# Nanobody design against an archaeal HTH iclR-type domain-containing protein

Target sequence: MQKKWGTFCEIFGATPRNRALEFFLEMRGLDYTIGDIAKETGMNRATTYNTMEELIREEFIKPTRKVSGGQLYTLNLEKKEVKKLVEVFNKVLNKIVKNYK

Starting nanobody, numbered sequentially rather than by an antibody scheme: EVQLVESGGGLVQAGGFLRLSCELRGSTSGIRFSAWFRQAPGKEREFVAGMAGNGFYVEFVKGRFTISRDNAKSTVYLQMSSLKPEDTAIYFCARAPYASLGLGEENFEYWGRGTQVTVSS

Backbone model:
């Protein structure tokens, strides 16, 4: 089974950044390792690592805790720009809900 | 290797309550959007509720049904309240990668066998 992206990426472009953001926006409130993110998005590990470094530097993603499998990360819901992304994402989802017959 | 097992269905009187359970056996990788569908006799299977993460919920039964989960048990629940005879159906749990793929049944990759809910008047 090949992992794909959803409507957020269809609208804004299926860049590594947007694929990672779409995953975190869908999975708000949970944390994941970089390995988990690579697996869930279908991006290779190098691309995932570079994408996550950028998002962490921008504080869109923040560290939470360490486990035996590594450092976990989550969407930084306290950042103003992230709150705006959540609003946009919710509008995308509302369109999907309205289109369901 | 991925298996979804529903339980908690049964006969209940109108106005009553019921909690359905869906246990996932296997990995959640790539199938983290959880949903409940239902199919009444002679009708098409329809989306009822779904969730991903802790902050995202979708429902079509206006405040009467609530989806929730217990990650420690790999279990998703459908709490049904104020049940009506028209809620009588087979209820299925299902999994998909993202809600943003769409809510039609064609976007869901794994399905349980279903559990019957019968609401008497």
């Amino acid at each position: 089974m090949q992992k794909k992206w959803g409507t957020f990426c269809e609208i804004f472009g299926a860049t590594p950044r947007n694929r990672a953001l779409e995953f975190f926006l869908e999975m708000r409130g949970l944390d994941y390792t970089i390995g988990d993110i690579a697996k869930e998005t279908g991006m290779n590990r190098a691309t995932t690592y570079n994408t996550m470094e950028e998002l962490i530097r921008e504080e869109f993603i923040k560290p939470t805790r360490k486990v035996s499998g590594g450092q976990l990360y989550t969407l930084n819901l306290e950042k103003k720009e992230v709150k705006k992304l959540v609003e946009v994402f919710n509008k995308v989802l509302n369109k999907i809900v309205k289109n369901y017959k | 290797e991925v298996q979804l097992v529903e339980s908690g269905g049964g006969l209940v009187q109108a106005g009553g309550f019921l909690r359905l359970s869906c246990e996932l056996r296997g990995s959640t990788s790539g199938i983290r959007f959880s949903a409940w569908f239902r199919q009444a006799p002679g009708k098409e299977r329809e989306f009822v509720a779904g969730m991903a993460g802790n902050g995202f919920y979708v429902e079509f039964v206006k405040g009467r049904f609530t989806i929730s989960r217990d990650n420690a048990k790999s279990t998703v629940y459908l709490q049904m309240s104020s049940l009506k005879p028209e809620d009588t159906a087979i209820y299925f749990c299902a999994r998909a990668p993202y809600a943003s793929l769409g809510l039609g049944e064609e976007n869901f990759e794994y399905w349980g066998r279903g559990t019957q809910v019968t609401v008497s008047s």

All structures and binding outcomes here were computed, and none was measured in an experiment.

## CDR1, CDR2 and the target's C-terminal region

The first mutant had phenylalanine in place of Ile31, a CDR1 residue with no stable target contact. It was predicted to bind worse than the starting design. The ring found no partner either, leaving the drop unexplained.

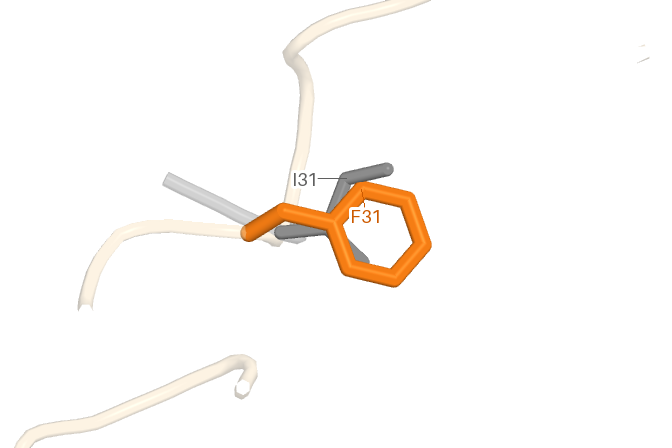
Phenylalanine in place of Ile31, with no target residue near enough to draw; close-ups show old side chains gray, new ones orange and target residues blue. Here and below, any dashes link polar atoms that lie close in one sampled model; some don't hold up in repeat predictions, and the text doesn't count them.

Glutamate was tried in place of CDR2's Phe56, which lay against target Leu93. The calculation disfavored it. Glu56 held no contact, probably because a carboxylate is a poor partner for leucine.

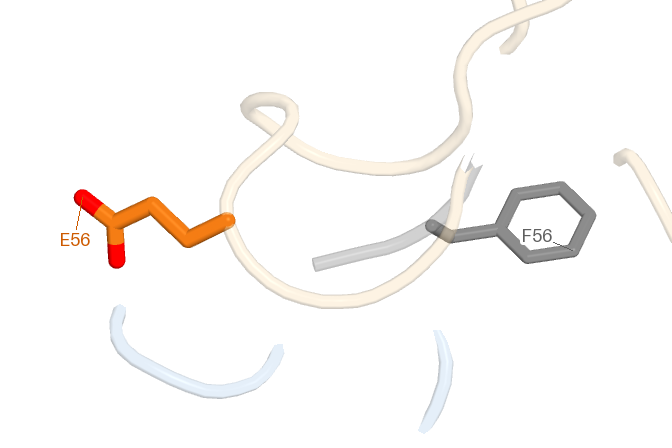
Glutamate in place of Phe56, with no target residue close enough to show.

Next came phenylalanine in place of Asn54, a CDR2 residue hydrogen-bonded to the backbone of target Arg28 and Gly29. Predicted affinity was about unchanged. The ring settled against target Phe89 and Leu93, perhaps offsetting the lost bonds, and the swap was not kept.

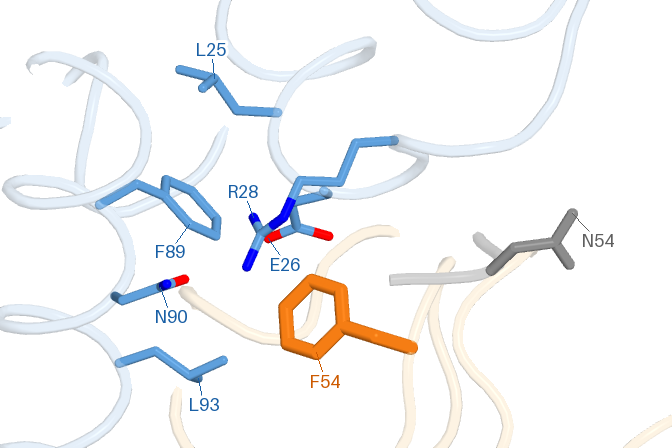
Phenylalanine in place of Asn54, with target Arg28, Phe89 and Leu93.

In CDR3, aspartate went in place of Leu103, which rested on target Val97 and Tyr100. This mutant was predicted to bind far worse. It could not be placed reliably on the target, possibly because a charge beside that nonpolar surface is costly.

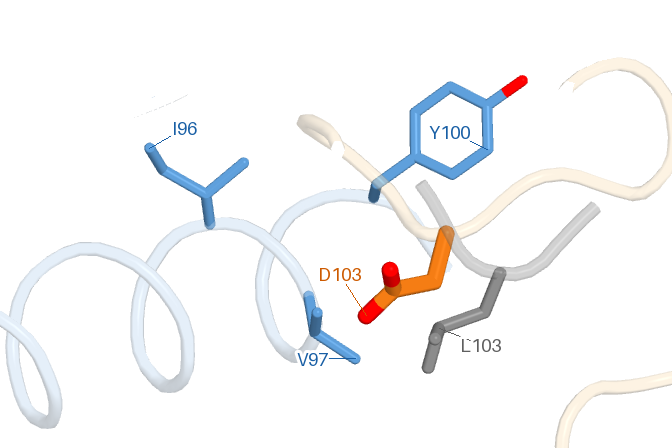
Aspartate in place of Leu103, with target Ile96, Val97 and Tyr100.

A double mutant combined phenylalanine in place of Ile31, which had no steady partner, with methionine in place of CDR2's Val58, which grazed target Val97. It was superior by the score and became the current lead. Met58 reached target Tyr100, and the binder's Asn54 gained a hydrogen bond to target Arg28. Phe31 still had no partner and had been disfavored alone, so the long, flexible methionine was the likelier contributor, though it was never tested singly.

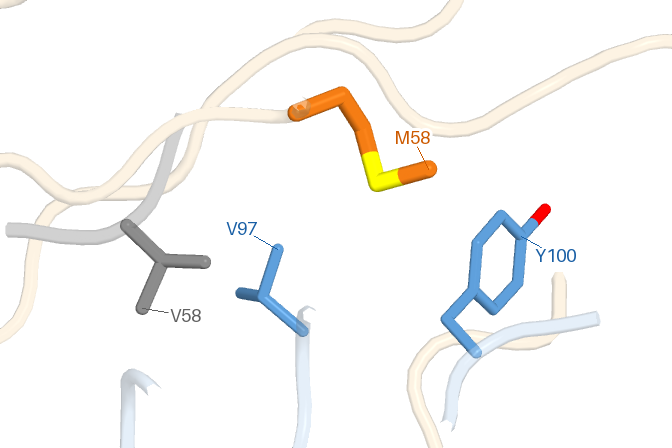
Methionine in place of Val58, with target Val97 and Tyr100.

Glycine was then put in place of Leu103, which now touched target Ile96, Val97 and Tyr100. The calculation saw little difference, and leucine stayed. Gly103 made no stable contact and the binder's Met58 left target Tyr100, but its Phe33 and Phe47 gained packing on target Tyr100 and Val97, respectively. That compensation suggested that the earlier aspartate suffered more from its charge than from the missing leucine.

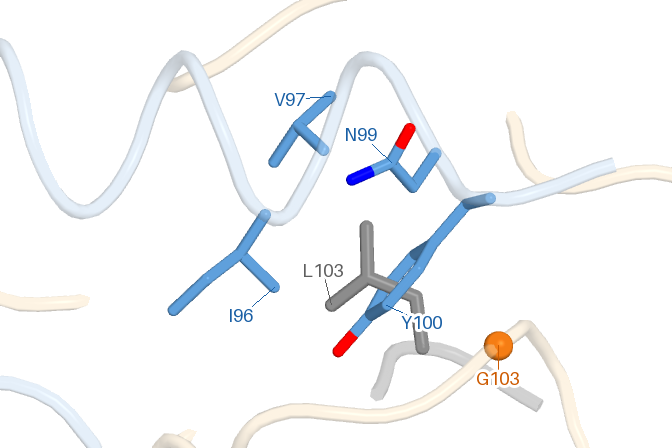
Glycine in place of Leu103, with target Ile96, Val97 and Tyr100.

## Around target Glu26 and Glu40

One mutant carried isoleucine in place of CDR1's Gly30, whose backbone hydrogen-bonded to target Glu40. Predicted affinity was higher, making this the current lead. Ile30 kept the bond and nestled against target Phe23, Met27, Tyr32 and Glu40, apparently covering a largely nonpolar patch that glycine could not.

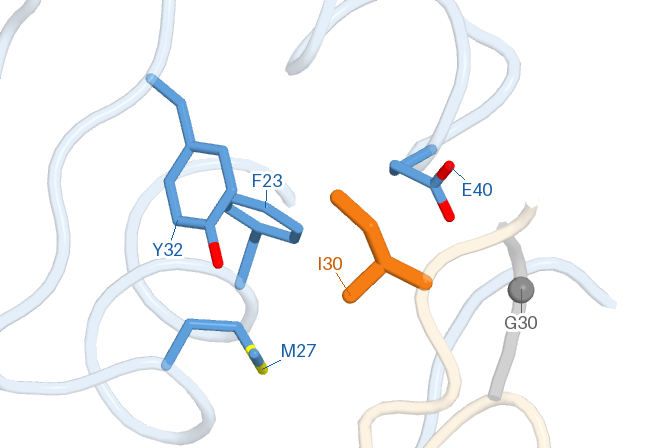
Isoleucine in place of Gly30, with target Phe23, Met27, Tyr32 and Glu40.

Two CDR2 swaps came together: leucine in place of Ala52, which touched target Phe89, and phenylalanine in place of Met58, which touched target Tyr100. The pair was strongly disfavored by the calculation. Leu52 met target Glu26, Phe89 and Leu93, while Phe58 lay on target Leu93 and Val97. However, the binder lost the Gly53 backbone bond to target Glu26, the Asn54 bond to target Arg28 and the Arg32 salt bridge to target Glu22. Added bulk may have displaced the loop, but neither swap could be singled out.

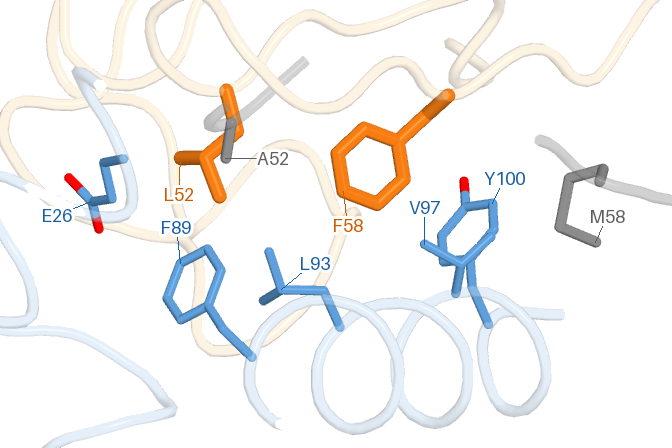
Leucine in place of Ala52 and phenylalanine in place of Met58, with target Glu26, Phe89, Leu93, Val97 and Tyr100.

Threonine was tested in place of CDR2's Gly53, whose backbone bonded to target Glu26 and Arg28. It was expected to hurt badly. Thr53 touched target Met27 instead, the binder shifted, and its Ile30 and Arg32 both left target Phe23. Such a close backbone approach probably left no room for a branched side chain.

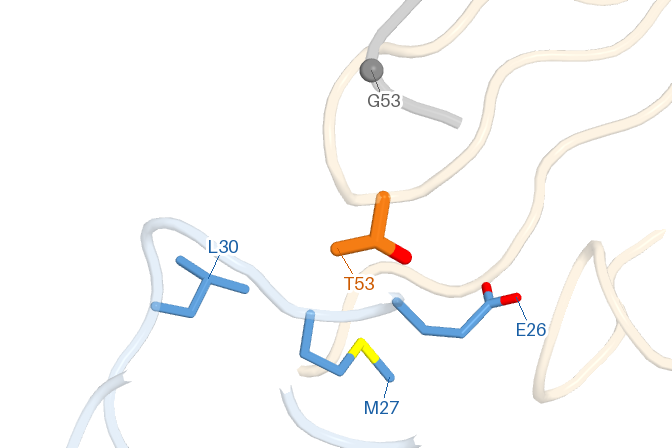
Threonine in place of Gly53, with target Glu26, Met27 and Leu30.

Another mutant had isoleucine in place of CDR3's Ser100, whose backbone bonded to target Thr7. It was predicted to bind better and took over as the current lead. Ile100 made backbone bonds to target Thr7 and Glu26 and packed against target Leu93 and Ile96, while the binder's Ala99 gained contact with target Trp5. The new hydrophobic packing plausibly outweighed losses elsewhere, including the salt bridge from binder Arg32 to target Glu22.

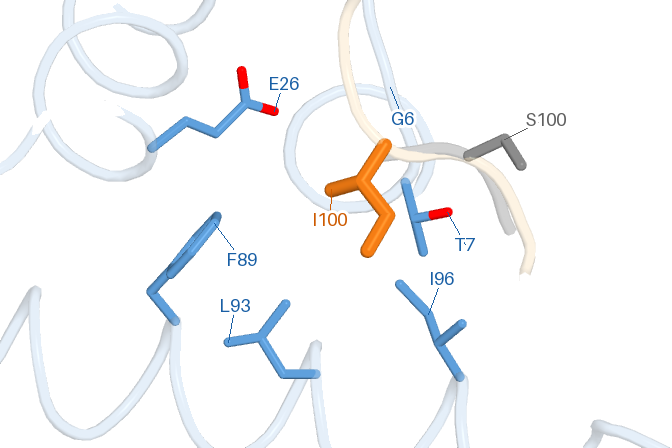
Isoleucine in place of Ser100, with target Thr7, Glu26, Leu93 and Ile96.

Leucine in place of CDR1's Arg32 was paired with tryptophan in place of CDR2's Tyr57. The arginine had touched target Phe23 and Met27, formed a salt bridge with Glu26 and bonded to the Glu40 backbone; the tyrosine had only brushed target Val97. Predicted affinity was much lower. Neither new residue held a contact, and the binder moved. Losing the charge pair was a plausible cause, although the tryptophan could also have been responsible.

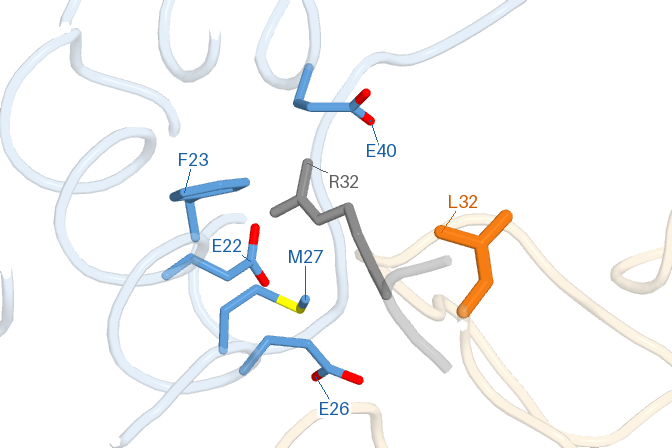
Leucine in place of Arg32, with target Glu22, Phe23, Glu26, Met27 and Glu40.

Threonine in place of Gly53 was tried on the current lead, where the glycine's backbone bonded to that of target Glu26. The mutant was far inferior by the score. Thr53 again traded this bond for contact with target Met27, and the binder's Phe56 and Met58 came off target Val97 and Tyr100, reinforcing the idea that space here was tight.

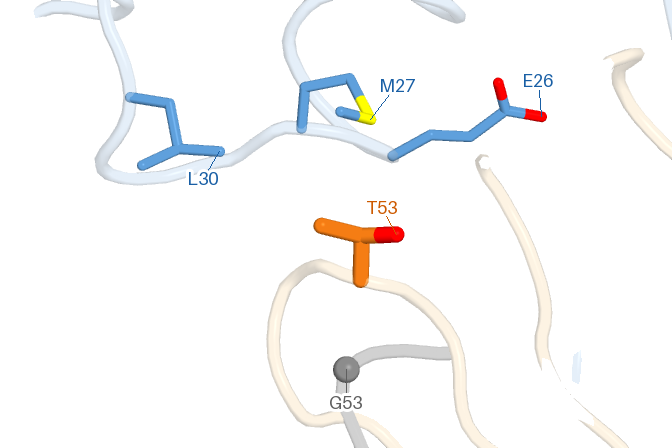
Threonine in place of Gly53 in the Ile100 design, with target Glu26, Met27 and Leu30.

## CDR2 and the flanks of CDR3

Leucine in place of Asn54 was combined with leucine in place of CDR3's Gly104. The asparagine had lightly touched target Arg28, Asn90 and Leu93, and the glycine had skimmed target Tyr100. Together the swaps were expected to hurt considerably. Leu54 leaned on target Asn90 and Leu93, while Leu104 had no steady partner. Since position 54 had earlier tolerated phenylalanine, losing the flexible glycine was the more suspect change, but it was not isolated.

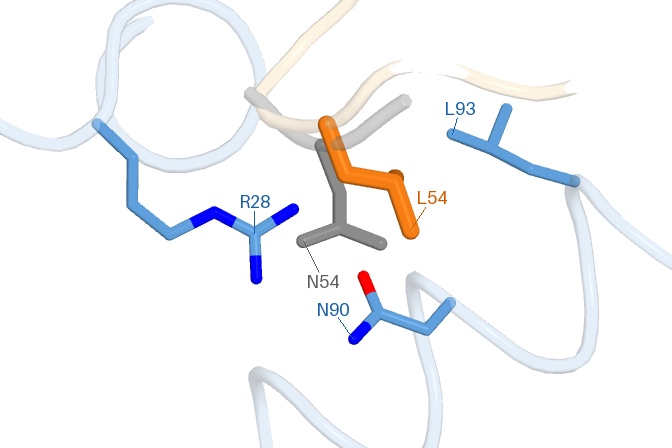
Leucine in place of Asn54, with target Arg28, Asn90 and Leu93.

Threonine went in place of Tyr57, which made only glancing contact with target Val97. The prediction was for much worse binding. Thr57 had no stable partner, and the binder's Gly53, Phe56 and Met58 lost their contacts with target Glu26, Val97 and Tyr100, respectively. The tyrosine may have supported the shape of CDR2.

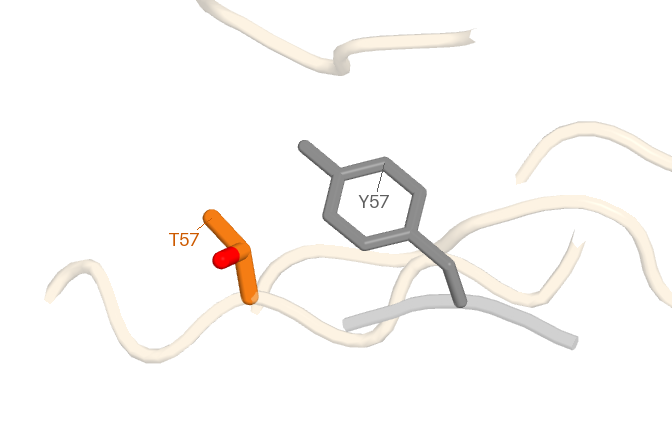
Threonine in place of Tyr57, with no target residue near enough to draw.

In CDR3, valine was put in place of the binder's Pro97, which scarcely reached target Glu40. The calculation favored it, and it became the current lead. The valine was just as peripheral, and the binder's Ile30 and Arg32 lost contact with target Met27, so the contacts did not explain the gain.

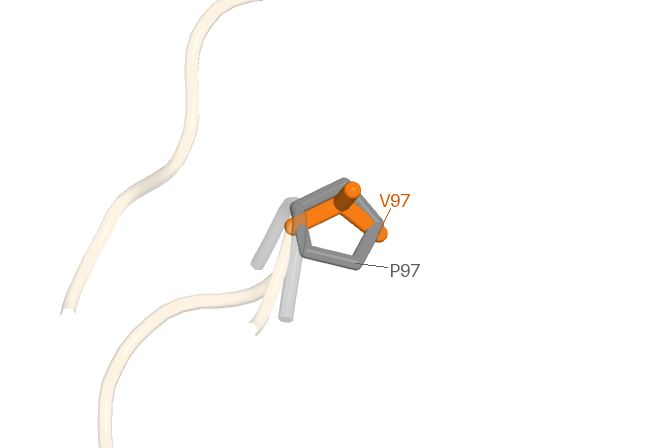
Valine in place of Pro97, with no target residue close enough to show.

Isoleucine in place of Arg32 came with lysine in place of Ala52. The arginine had engaged target Phe23, Glu26 and Glu40, and the alanine's backbone had bonded to target Arg28. Predicted affinity fell sharply. No dependable pose emerged, so the missing salt bridge and possible crowding by lysine could not be told apart.

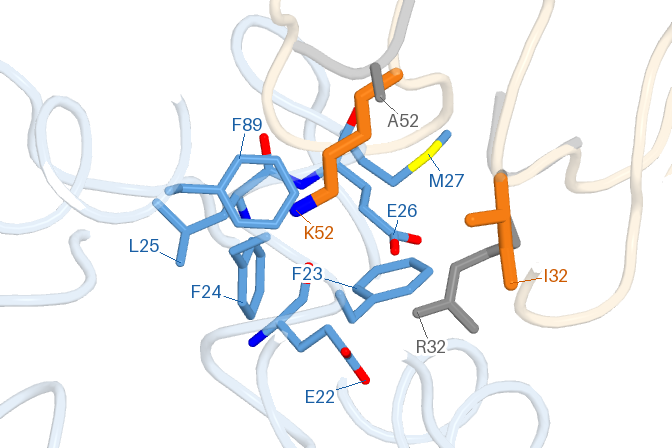
Isoleucine in place of Arg32 and lysine in place of Ala52, with target residues including Glu22, Phe23, Glu26, Met27 and Phe89.

Threonine alone was tried in place of Ala52, with its backbone bond to target Arg28. It was predicted to bind worse. Thr52 gave up that bond, instead pressing against target Glu26 and bonding to its backbone. Like the leucine and lysine mutants, this suggested that the site suited a small residue.

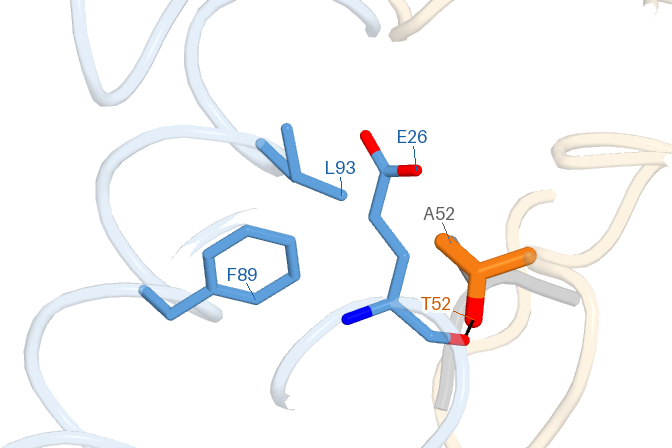
Threonine in place of Ala52, with target Glu26, Phe89 and Leu93.

## The complex as a whole

The best design carried Ile30, Phe31, Met58, Val97 and Ile100. It was predicted to bind far better than the start, with a confidently modelled interface.

Final sequence: EVQLVESGGGLVQAGGFLRLSCELRGSTSIFRFSAWFRQAPGKEREFVAGMAGNGFYMEFVKGRFTISRDNAKSTVYLQMSSLKPEDTAIYFCARAVYAILGLGEENFEYWGRGTQVTVSS

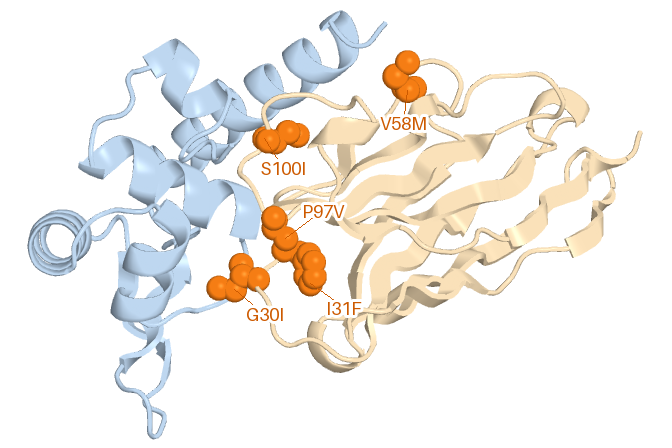
The final complex, with the target pale blue, the binder pale orange and side chains that differ from the start as orange spheres.

## What the target wants

The predictions favored nonpolar side chains along target Leu93, Ile96, Val97 and Tyr100, supplied by the binder's Phe47, Phe56, Met58, Ile100 and Leu103. Acidic residues at binder positions 56 and 103 were disfavored, although glycine was tolerated at 103. Isoleucine also suited binder position 30, beside target Tyr32 and Glu40.

Polar anchors completed the modelled interface: binder Arg32 paired with target Glu26, the CDR2 backbone bonded to target Glu26 and Arg28, and the CDR3 backbone bonded to target Thr7. The calculations favored keeping the binder's Ala52 and Gly53 small and avoiding branched or bulky replacements there. They also supported retaining binder Tyr57 and choosing valine over proline at binder position 97, despite little direct contact. Binder Arg32 and Gly104 looked worth preserving too, though that evidence came only from double mutants.